The target surface covered here is a compact patch where helices, strands and loops meet, greasy at its center and dotted with charged and polar groups. It belongs to a glutaredoxin domain-containing protein from Cyclophyllidea, an order of tapeworms, and the sequence shown may be only one domain of it. The binder is an antibody Fv with two chains, VH and VL. None of these effects has been tested at the bench: structures and outcomes alike are computed.

Target: MDSRSFIEAKIAQRPILLIGKAYDPLSREVAQYLKNLDLNKGHNNIFEELYIDQRQDVSVIDTYIYHKWLTKCRTVPHLFIRGEYIAGGMDLIWLLRKGVLRKLLTNQCIC

Starting design, VH then VL: VH: EVQLVESGGGLVQPGGSLRLSCAASGFTVYYRDNNWVRQAPGKGLEWVSYIARFDDKTYYADSVKGRFTISRDNAKNSLYLQMNSLRAEDTAVYYCARAPGSFRLNPGSGTLYYWGQGTLVTVSS VL: DIVMTQSPLSLPVTPGEPASISCRSSQSLVDSDGDNELDWYLQKPGQSPQLLIYLASNRYSGVPDRFSGSGSGTDFTLKISRVEAEDVGVYYCMQSLSDPTFGQGTRLEIK

Co-folded model of the target and the binder:
Amino acid sequence: MDSRSFIEAKIAQRPILLIGKAYDPLSREVAQYLKNLDLNKGHNNIFEELYIDQRQDVSVIDTYIYHKWLTKCRTVPHLFIRGEYIAGGMDLIWLLRKGVLRKLLTNQCIC
Amino acid sequence: EVQLVESGGGLVQPGGSLRLSCAASGFTVYYRDNNWVRQAPGKGLEWVSYIARFDDKTYYADSVKGRFTISRDNAKNSLYLQMNSLRAEDTAVYYCARAPGSFRLNPGSGTLYYWGQGTLVTVSS
Amino acid sequence: DIVMTQSPLSLPVTPGEPASISCRSSQSLVDSDGDNELDWYLQKPGQSPQLLIYLASNRYSGVPDRFSGSGSGTDFTLKISRVEAEDVGVYYCMQSLSDPTFGQGTRLEIK
Repeated sequence: MDSRSFIEAKIAQRPILLIGKAYDPLSREVAQYLKNLDLNKGHNNIFEELYIDQRQDVSVIDTYIYHKWLTKCRTVPHLFIRGEYIAGGMDLIWLLRKGVLRKLLTNQCIC
Repeated sequence: EVQLVESGGGLVQPGGSLRLSCAASGFTVYYRDNNWVRQAPGKGLEWVSYIARFDDKTYYADSVKGRFTISRDNAKNSLYLQMNSLRAEDTAVYYCARAPGSFRLNPGSGTLYYWGQGTLVTVSS
Repeated sequence: DIVMTQSPLSLPVTPGEPASISCRSSQSLVDSDGDNELDWYLQKPGQSPQLLIYLASNRYSGVPDRFSGSGSGTDFTLKISRVEAEDVGVYYCMQSLSDPTFGQGTRLEIK
């Protein structure tokens, strides 16, 4: 499975996908926030974290996301909700810190 | 499939008002910066306004500030352009156009990669 | 406002020949990520504008490889290696580093 097909499959597989790098403090901040919501309680696989920093194709994945969604962001984290790209990098951190991310999750009935 | 469909154009007298709509499908309008761009007959493209994703900030070209108001209805997945105090120079085809948006680091709406078919506004006595 | 200046404004071309359109900005279009916030659009007769090139040099999905963009900072060029009849229309550059502004347009016509 090529890098593009892999990422598209992951985006489609879960209602919420966070793509990050394990060494990246911004990725960890968003991941910790989403984990604290306990979204997978009682159910399998609402939220998935995908860390790409150990993959040989990490650069291909970063470039694919940048050009496919025209993100203006070449850096992790990247958040997808129900197959739609939401935000990445510092934009995502600002959404988290301003409380917008919580509102998005509520509006998507990710209860 | 992403679609943007403008409506609400028509003939209006100078000083009048008109409200344009842009119905979006295939994406969530709240997640993107959405723009109005206009084109006077036989002329080039002119950016008019955009509304930013998430934080509802609005931006206007100087030529329309104080007269036009962009808005978004997330429940209807639609955008609106309220045009007041219309002038002959506002005569144009008005397009709705989607950009990816930049929330924080790079202000500006970004690349306009989906466009509607346009709706004609004619301001004439 | 950033002023965008295109040249030429009218471009008659013999089919099969190359074409080149210049776009200059009143200030650098390089963003904080090092990308040039310059796009090219084509408006074919009777149609809405369509994206050709984004971020100075990237072809949008479905755009033929005879189209290429280049340039950086304030000077940008769109090239068509071999003009075809369906390339007729008006070409616009646009900056999105700030509130968007367009060039005046270049009308490409077949001789």

Residues are numbered sequentially along each chain, not by an antibody scheme. In the starting model, VH CDR-H1 and CDR-H2 cover target Glu84, Tyr85, Ile86, Asp91, Leu95, Val100, Leu104 and Gln108. CDR-H3 reaches target Leu70, Lys72, Asp91, Trp94 and Leu95, while VL meets target His67, Leu70, Lys72 and Arg74. Each design below edits the running best, which at first is the starting design.

Three edits come together: in VH, isoleucine in place of Thr28 and serine in place of Tyr31; in VL, phenylalanine in place of Asp35. Thr28 hydrogen-bonds to target Glu84 through both backbone and side chain. Tyr31 lies against target Glu84, Ile86 and Leu104 and hydrogen-bonds to Gln108. VL Asp35 forms a salt bridge with target Arg74. Relative to the running best, is this variant a tighter or a looser binder of the target?

Prediction: Looser, by a large margin; the running best stands. The model offers no dependable placement for the new side chains, so their contacts can't be read. A likely reason is that all three edits remove polar or charged groups that the target was using, though the blame can't be divided among them.

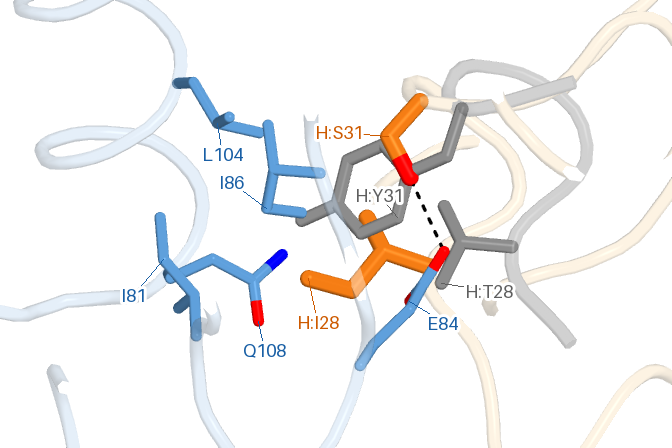
VH isoleucine in place of Thr28 and serine in place of Tyr31, with old side chains in gray, new ones in orange, and target Ile81, Glu84, Ile86, Leu104 and Gln108 in blue. Dashes in these pictures mark polar contacts in a single prediction; some don't hold up in repeat predictions, and the text doesn't count them.

The next design has one edit, in CDR-H3: serine in place of VH Gly108. The glycine has no side chain, but its backbone hydrogen-bonds to target Lys72. Is the serine variant better, worse, or the same as the running best for binding the target?

Prediction: Worse, and by a large margin; the running best is unchanged. Ser108 keeps no lasting contact with the target, and the bond to Lys72 is gone. The added side chain probably disturbs a spot where the loop needs glycine's small size.

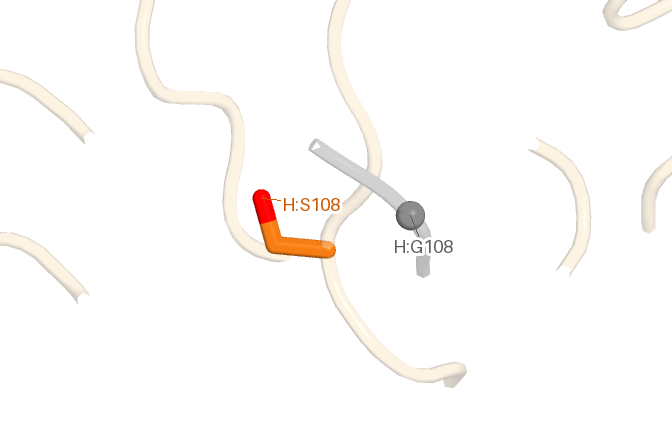
VH serine in place of Gly108, with no target residue close enough to be drawn.

Now three edits: in CDR-H3, serine in place of VH Phe103 and leucine in place of VH Arg104; in CDR-L1, asparagine in place of VL Glu37. Phe103 lies against target Asp91, Trp94 and Leu95, with a backbone hydrogen bond to Asp91. Arg104 rests on target Trp94, and VL Glu37 forms a salt bridge with target Lys72. How does this variant stack up against the running best on binding?

Prediction: Ahead of it, so all three edits carry forward. VH Leu104 takes over the whole set of contacts that Phe103 had, including the backbone bond to Asp91, while Ser103 only grazes that residue. VL Asn37 swaps the salt bridge for a hydrogen bond to Lys72. Perhaps leucine, greasy and uncharged, suits Trp94 and Leu95 better than arginine did, but the three edits are not tested apart.

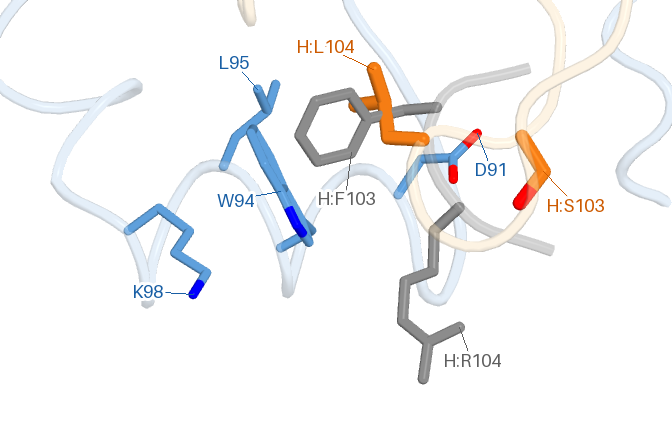
VH serine in place of Phe103 and leucine in place of Arg104, with target Asp91, Trp94, Leu95 and Lys98.

Three more edits go onto the new running best: in VH, tyrosine in place of Phe27 and phenylalanine in place of Tyr113; in VL, threonine in place of Asn58. Phe27 just reaches target Glu84, Tyr113 lies against target Leu70, and VL Asn58 brushes target His67. Should I expect these edits to boost binding?

Prediction: No, expect a decline; the running best stays. Each new residue touches the same target residue as the old one, and about as closely. The contacts therefore don't explain the loss, and no single edit can be blamed.

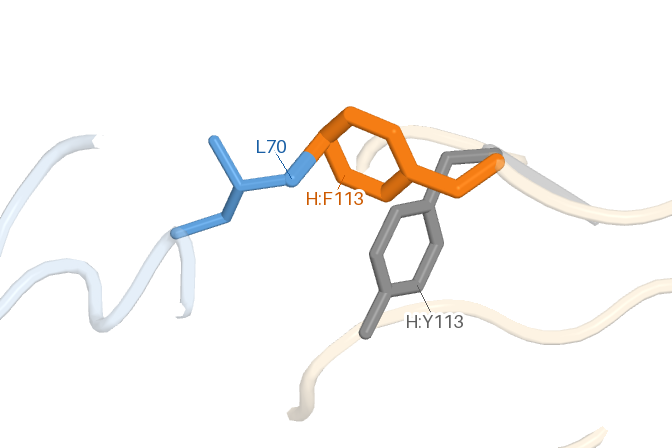
VH phenylalanine in place of Tyr113, with target Leu70.

One of those positions returns alone: glutamine in place of VH Tyr113, near the end of CDR-H3, where the tyrosine lies against target Leu70. Would this be considered an affinity-maturing change?

Prediction: Yes, it matures affinity, and the edit is carried forward. Gln113 still lies against Leu70, so an aromatic ring seems unnecessary for that contact. Why glutamine should do better is not visible in the contacts.

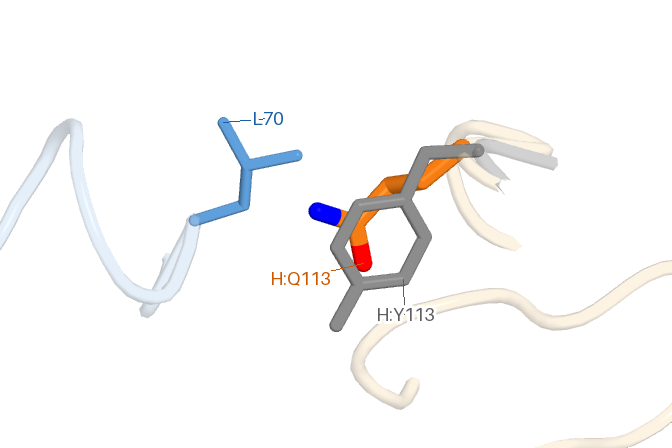
VH glutamine in place of Tyr113, with target Leu70.

In CDR-H1, glutamate takes the place of VH Arg32, whose side chain hydrogen-bonds to the backbone of target Tyr85. Is the effect of this edit on affinity positive, negative, or null?

Prediction: Negative; the running best is kept. Glu32 has no lasting contact with the target. The edit reverses the charge, and the loss of arginine's hydrogen bond is the likely cause.

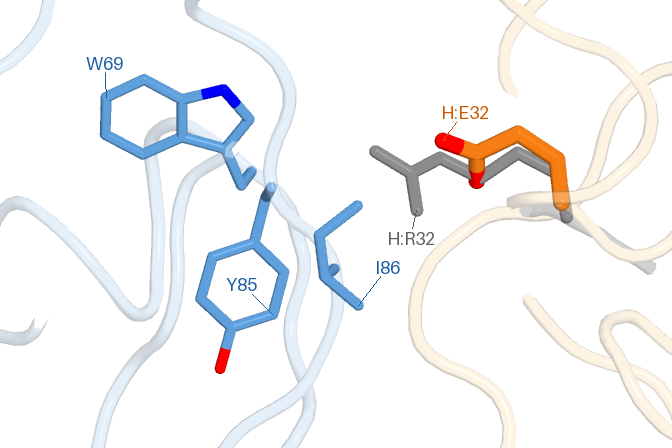
VH glutamate in place of Arg32, with target Trp69, Tyr85 and Ile86.

In CDR-H2, alanine replaces VH Asp55, which lies against target Trp94. Does the alanine variant bind the target more tightly or more loosely than the running best?

Prediction: Neither; affinity roughly matches the reference, and the running best remains. Ala55 is too short to keep a steady contact with Trp94. The aspartate's contact probably contributes little, since losing it costs nothing noticeable.

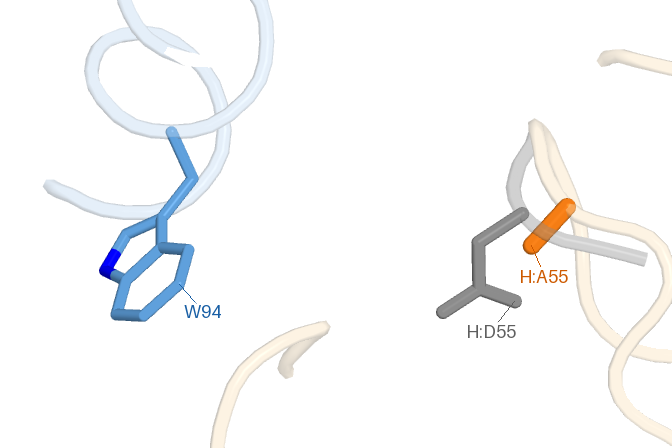
VH alanine in place of Asp55, with target Trp94.

Three edits are combined: in CDR-H3, serine in place of VH Pro100 and proline in place of VH Gly101; in CDR-L1, asparagine in place of VL Asp35. Pro100 lies against target Leu70, Gly101 has no steady contact, and VL Asp35 holds its salt bridge with target Arg74. Is this variant better, worse, or the same as the running best?

Prediction: Better, and all three edits carry forward. Ser100 keeps its place on Leu70, and Pro101 now touches target Tyr85. VL Asn35 gives up Arg74, hydrogen-bonds to the backbone of target Lys72 and lies against it; VL Leu55, unedited, also comes to rest on Lys72. The added contacts are a plausible source of the gain, but it can't be assigned to one edit.

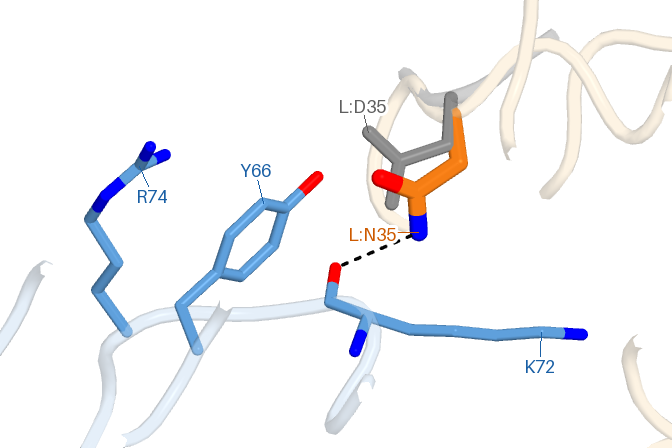
VL asparagine in place of Asp35, with target Tyr66, Lys72 and Arg74.

Three VH edits follow: leucine in place of Phe27, asparagine in place of Tyr31, and arginine in place of Gln113. Phe27 grazes target Glu84. Tyr31 covers target Glu84, Ile86 and Leu104 and hydrogen-bonds to Gln108, and Gln113 lies against target Leu70. How does this variant compare with the running best on binding?

Prediction: Behind it; the running best stays. Leu27 settles more fully on Glu84, and Asn31 hydrogen-bonds to that residue but loses the tyrosine's other contacts. Arg113 leaves Leu70 and hydrogen-bonds to the backbone of target Lys68. Asparagine's small size, which leaves the greasy residues uncovered, may be what hurts, though the edits are not separated.

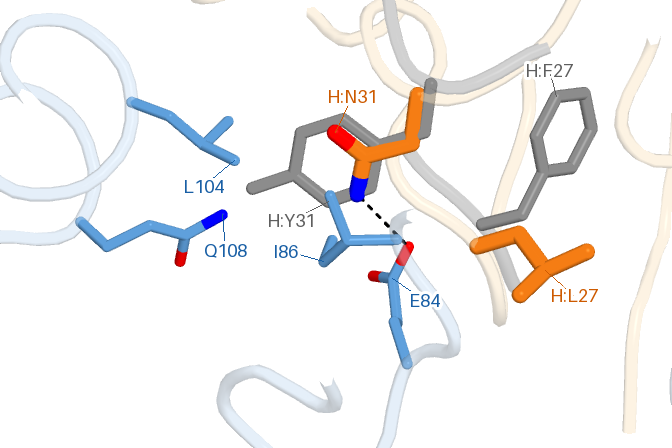
VH leucine in place of Phe27 and asparagine in place of Tyr31, with target Glu84, Ile86, Leu104 and Gln108.

This time the edits are arginine in place of VH Tyr31, isoleucine in place of VH Thr111, and histidine in place of VL Asn37. Tyr31 has the contacts just described, Thr111 lies against target Leu70, and VL Asn37 hydrogen-bonds to target Lys72. Should a boost in binding be expected?

Prediction: No, expect a decline; the running best holds. Arg31 gains a salt bridge with target Glu84 and still touches Ile86, but it loses Leu104 and Gln108. Ile111 stays on Leu70, while VL His37 lies against Lys72 without the hydrogen bond. The new salt bridge may not make up for the lost contacts, though the three edits share the result.

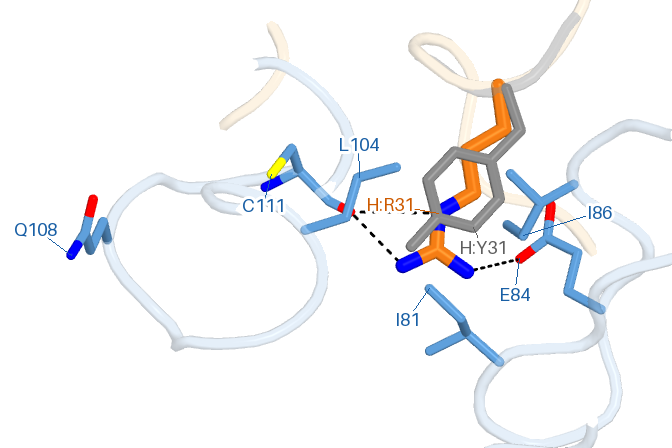
VH arginine in place of Tyr31, with target Ile81, Glu84, Ile86, Leu104, Gln108 and Cys111.

Next door in CDR-H1, asparagine takes the place of VH Tyr30, which lies against target Leu104. Would that count as affinity-maturing?

Prediction: No, affinity stays about flat, and the running best is unchanged. Asn30 only grazes target Leu104. The tyrosine's contact there probably adds little, because a smaller, polar side chain does about as well.

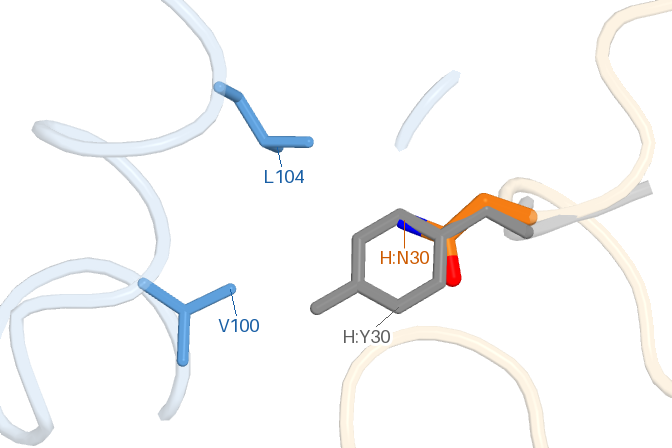
VH asparagine in place of Tyr30, with target Val100 and Leu104.

Three edits come next: in VH, asparagine in place of Ser102 and arginine in place of Ser103; in VL, aspartate in place of Asn37. Both serines only brush target Asp91, and VL Asn37 hydrogen-bonds to target Lys72. Is the combined effect on affinity positive, negative, or null?

Prediction: Null, or close to it; the running best stays. Asn102 and Arg103 still make only passing contact, Asn102 now also with Lys72. VL Asp37 forms a salt bridge with Lys72, VH Pro101 reaches target Trp69, and the backbone of VH Leu105 bonds to Asp91. Against that, VH Arg53 loses its salt bridge with Asp91. Gains and losses may roughly cancel.

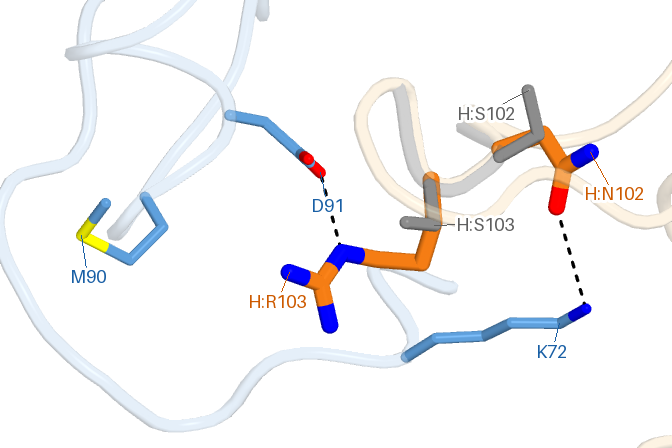
VH asparagine in place of Ser102 and arginine in place of Ser103, with target Lys72, Met90 and Asp91.

Three VH edits are made together: histidine in place of Tyr31, arginine in place of Phe54, and asparagine in place of Ser102. Tyr31 keeps its contacts with target Glu84, Ile86, Leu104 and Gln108. Phe54 fills a greasy pocket formed by target Ile86, Leu95, Val100 and Leu104, and Ser102 brushes Asp91. Is the result a tighter or a looser binder than the running best?

Prediction: Looser, by a large margin; the running best stands. No trustworthy placement emerges, so the new contacts remain unknown. Putting a charged arginine where a greasy ring sat is a likely cause, but the edits are not tested apart.

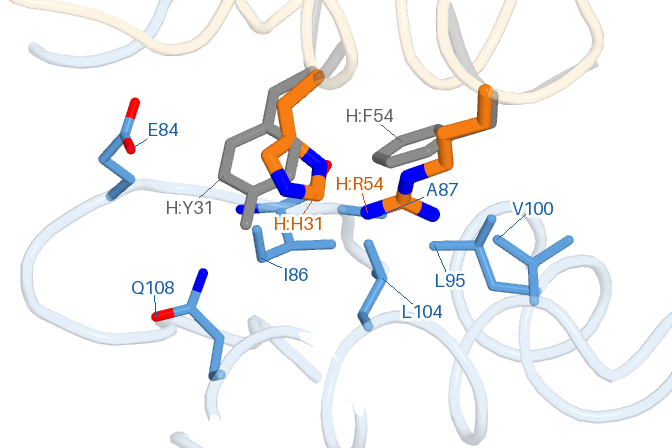
VH histidine in place of Tyr31 and arginine in place of Phe54, laid onto the earlier design's pose, with target Glu84, Ile86, Ala87, Leu95, Val100, Leu104 and Gln108.

Phe54 changes again, now to leucine, along with tyrosine in place of VH Ser103 and alanine in place of VH Leu105. Phe54 sits in that same pocket, Ser103 brushes target Asp91, and Leu105 lies against target Met90 and Trp94. Is this variant better, worse, or the same?

Prediction: About the same, so the running best remains. Leu54 keeps target Leu95 and Leu104 but loses Ile86 and Val100. Tyr103 moves onto Lys72, and Ala105 keeps Trp94 and gains a backbone bond to Asp91. The backbone of VH Ser109 also bonds to Lys72, while the salt bridge from VH Arg53 to Asp91 is lost. Leucine is still greasy, which may be why the pocket accepts it.

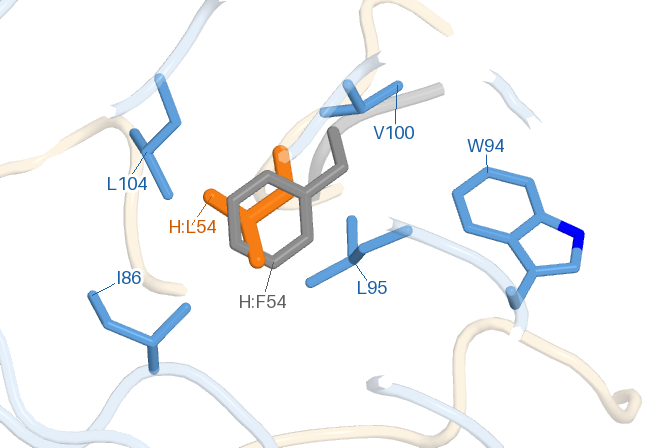
VH leucine in place of Phe54, with target Ile86, Trp94, Leu95, Val100 and Leu104.

A single edit now puts serine in place of VH Leu105, which lies against target Met90 and Trp94. How does it stack up against the running best?

Prediction: Roughly level; the running best is kept. Ser105 only skims target Asp91 and Trp94. Leucine's greasy contacts here probably matter little to the predicted affinity.

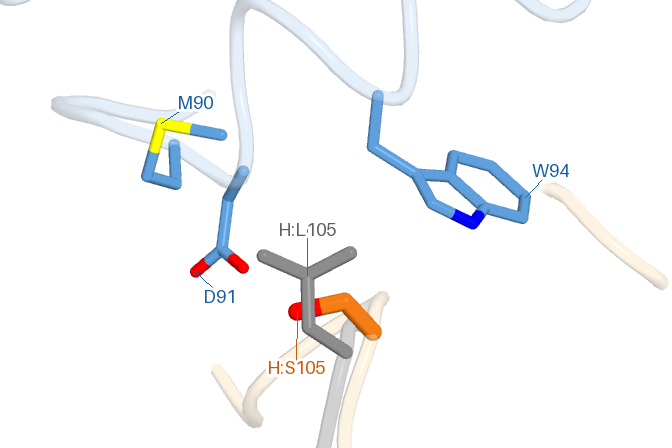
VH serine in place of Leu105, with target Met90, Asp91 and Trp94.

Tyrosine takes the place of VH Phe27, valine that of VL Tyr54, and proline that of VL Leu55. Phe27 grazes target Glu84. VL Tyr54 hydrogen-bonds to target His67 and lies against Leu70, and VL Leu55 rests on Lys72. Should these edits boost binding?

Prediction: No, expect no real change; the running best stays. VH Tyr27 touches Glu84 as lightly as before. VL Val54 keeps Leu70 but loses the bond to His67, and VL Pro55 leaves Lys72 and grazes Tyr66. These VL contacts may each be worth little, although offsetting effects can't be excluded.

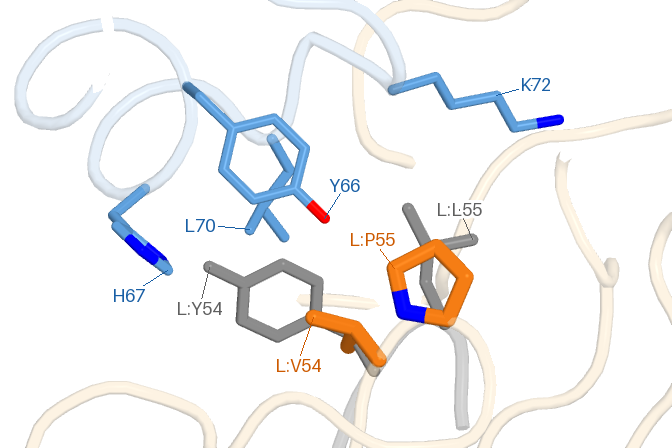
VL valine in place of Tyr54 and proline in place of Leu55, with target Tyr66, His67, Leu70 and Lys72.

The overall best is therefore the design that combines serine at VH 100, proline at 101, serine at 103, leucine at 104 and glutamine at 113 with asparagine at VL 35 and 37. It is predicted to bind far better than the starting design.

Best design, VH then VL: VH: EVQLVESGGGLVQPGGSLRLSCAASGFTVYYRDNNWVRQAPGKGLEWVSYIARFDDKTYYADSVKGRFTISRDNAKNSLYLQMNSLRAEDTAVYYCARASPSSLLNPGSGTLQYWGQGTLVTVSS VL: DIVMTQSPLSLPVTPGEPASISCRSSQSLVDSDGNNNLDWYLQKPGQSPQLLIYLASNRYSGVPDRFSGSGSGTDFTLKISRVEAEDVGVYYCMQSLSDPTFGQGTRLEIK

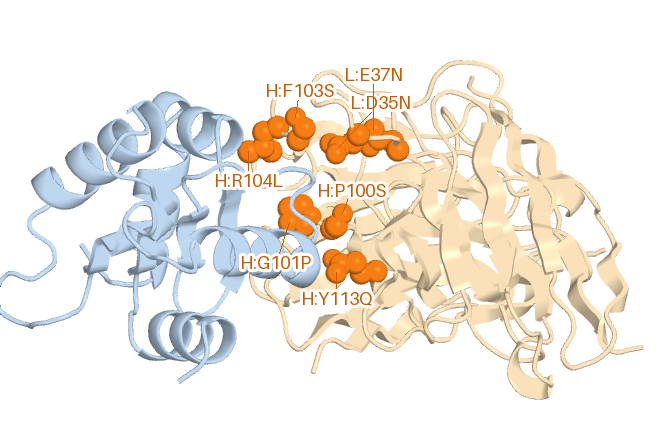
The whole complex, with the target in pale blue, the binder in pale orange, and the side chains that differ from the start as orange spheres.

What does this target want from a binder? The predictions favor a greasy side chain at VH 54, facing target Ile86, Leu95, Val100 and Leu104: leucine is tolerated in company, while arginine appears in a design that fails badly. They favor tyrosine at VH 31, since serine, asparagine, arginine and histidine all occur in weaker designs, though never alone. Two single edits give firmer advice: keep arginine at VH 32 for the backbone of Tyr85, and keep glycine at VH 108.

In CDR-H3, leucine at VH 104 suits target Trp94 and Leu95, and glutamine at 113 is the one single edit predicted to help. Opposite Lys72, asparagine works at VL 35 and 37, and aspartate at 37 seems to do as well. VH 30, 55 and 105 tolerate smaller side chains, leaving room to adjust other properties. What to avoid is charge in the greasy pocket, reversed charge at VH 32, and trust in a new salt bridge to replace broad contact.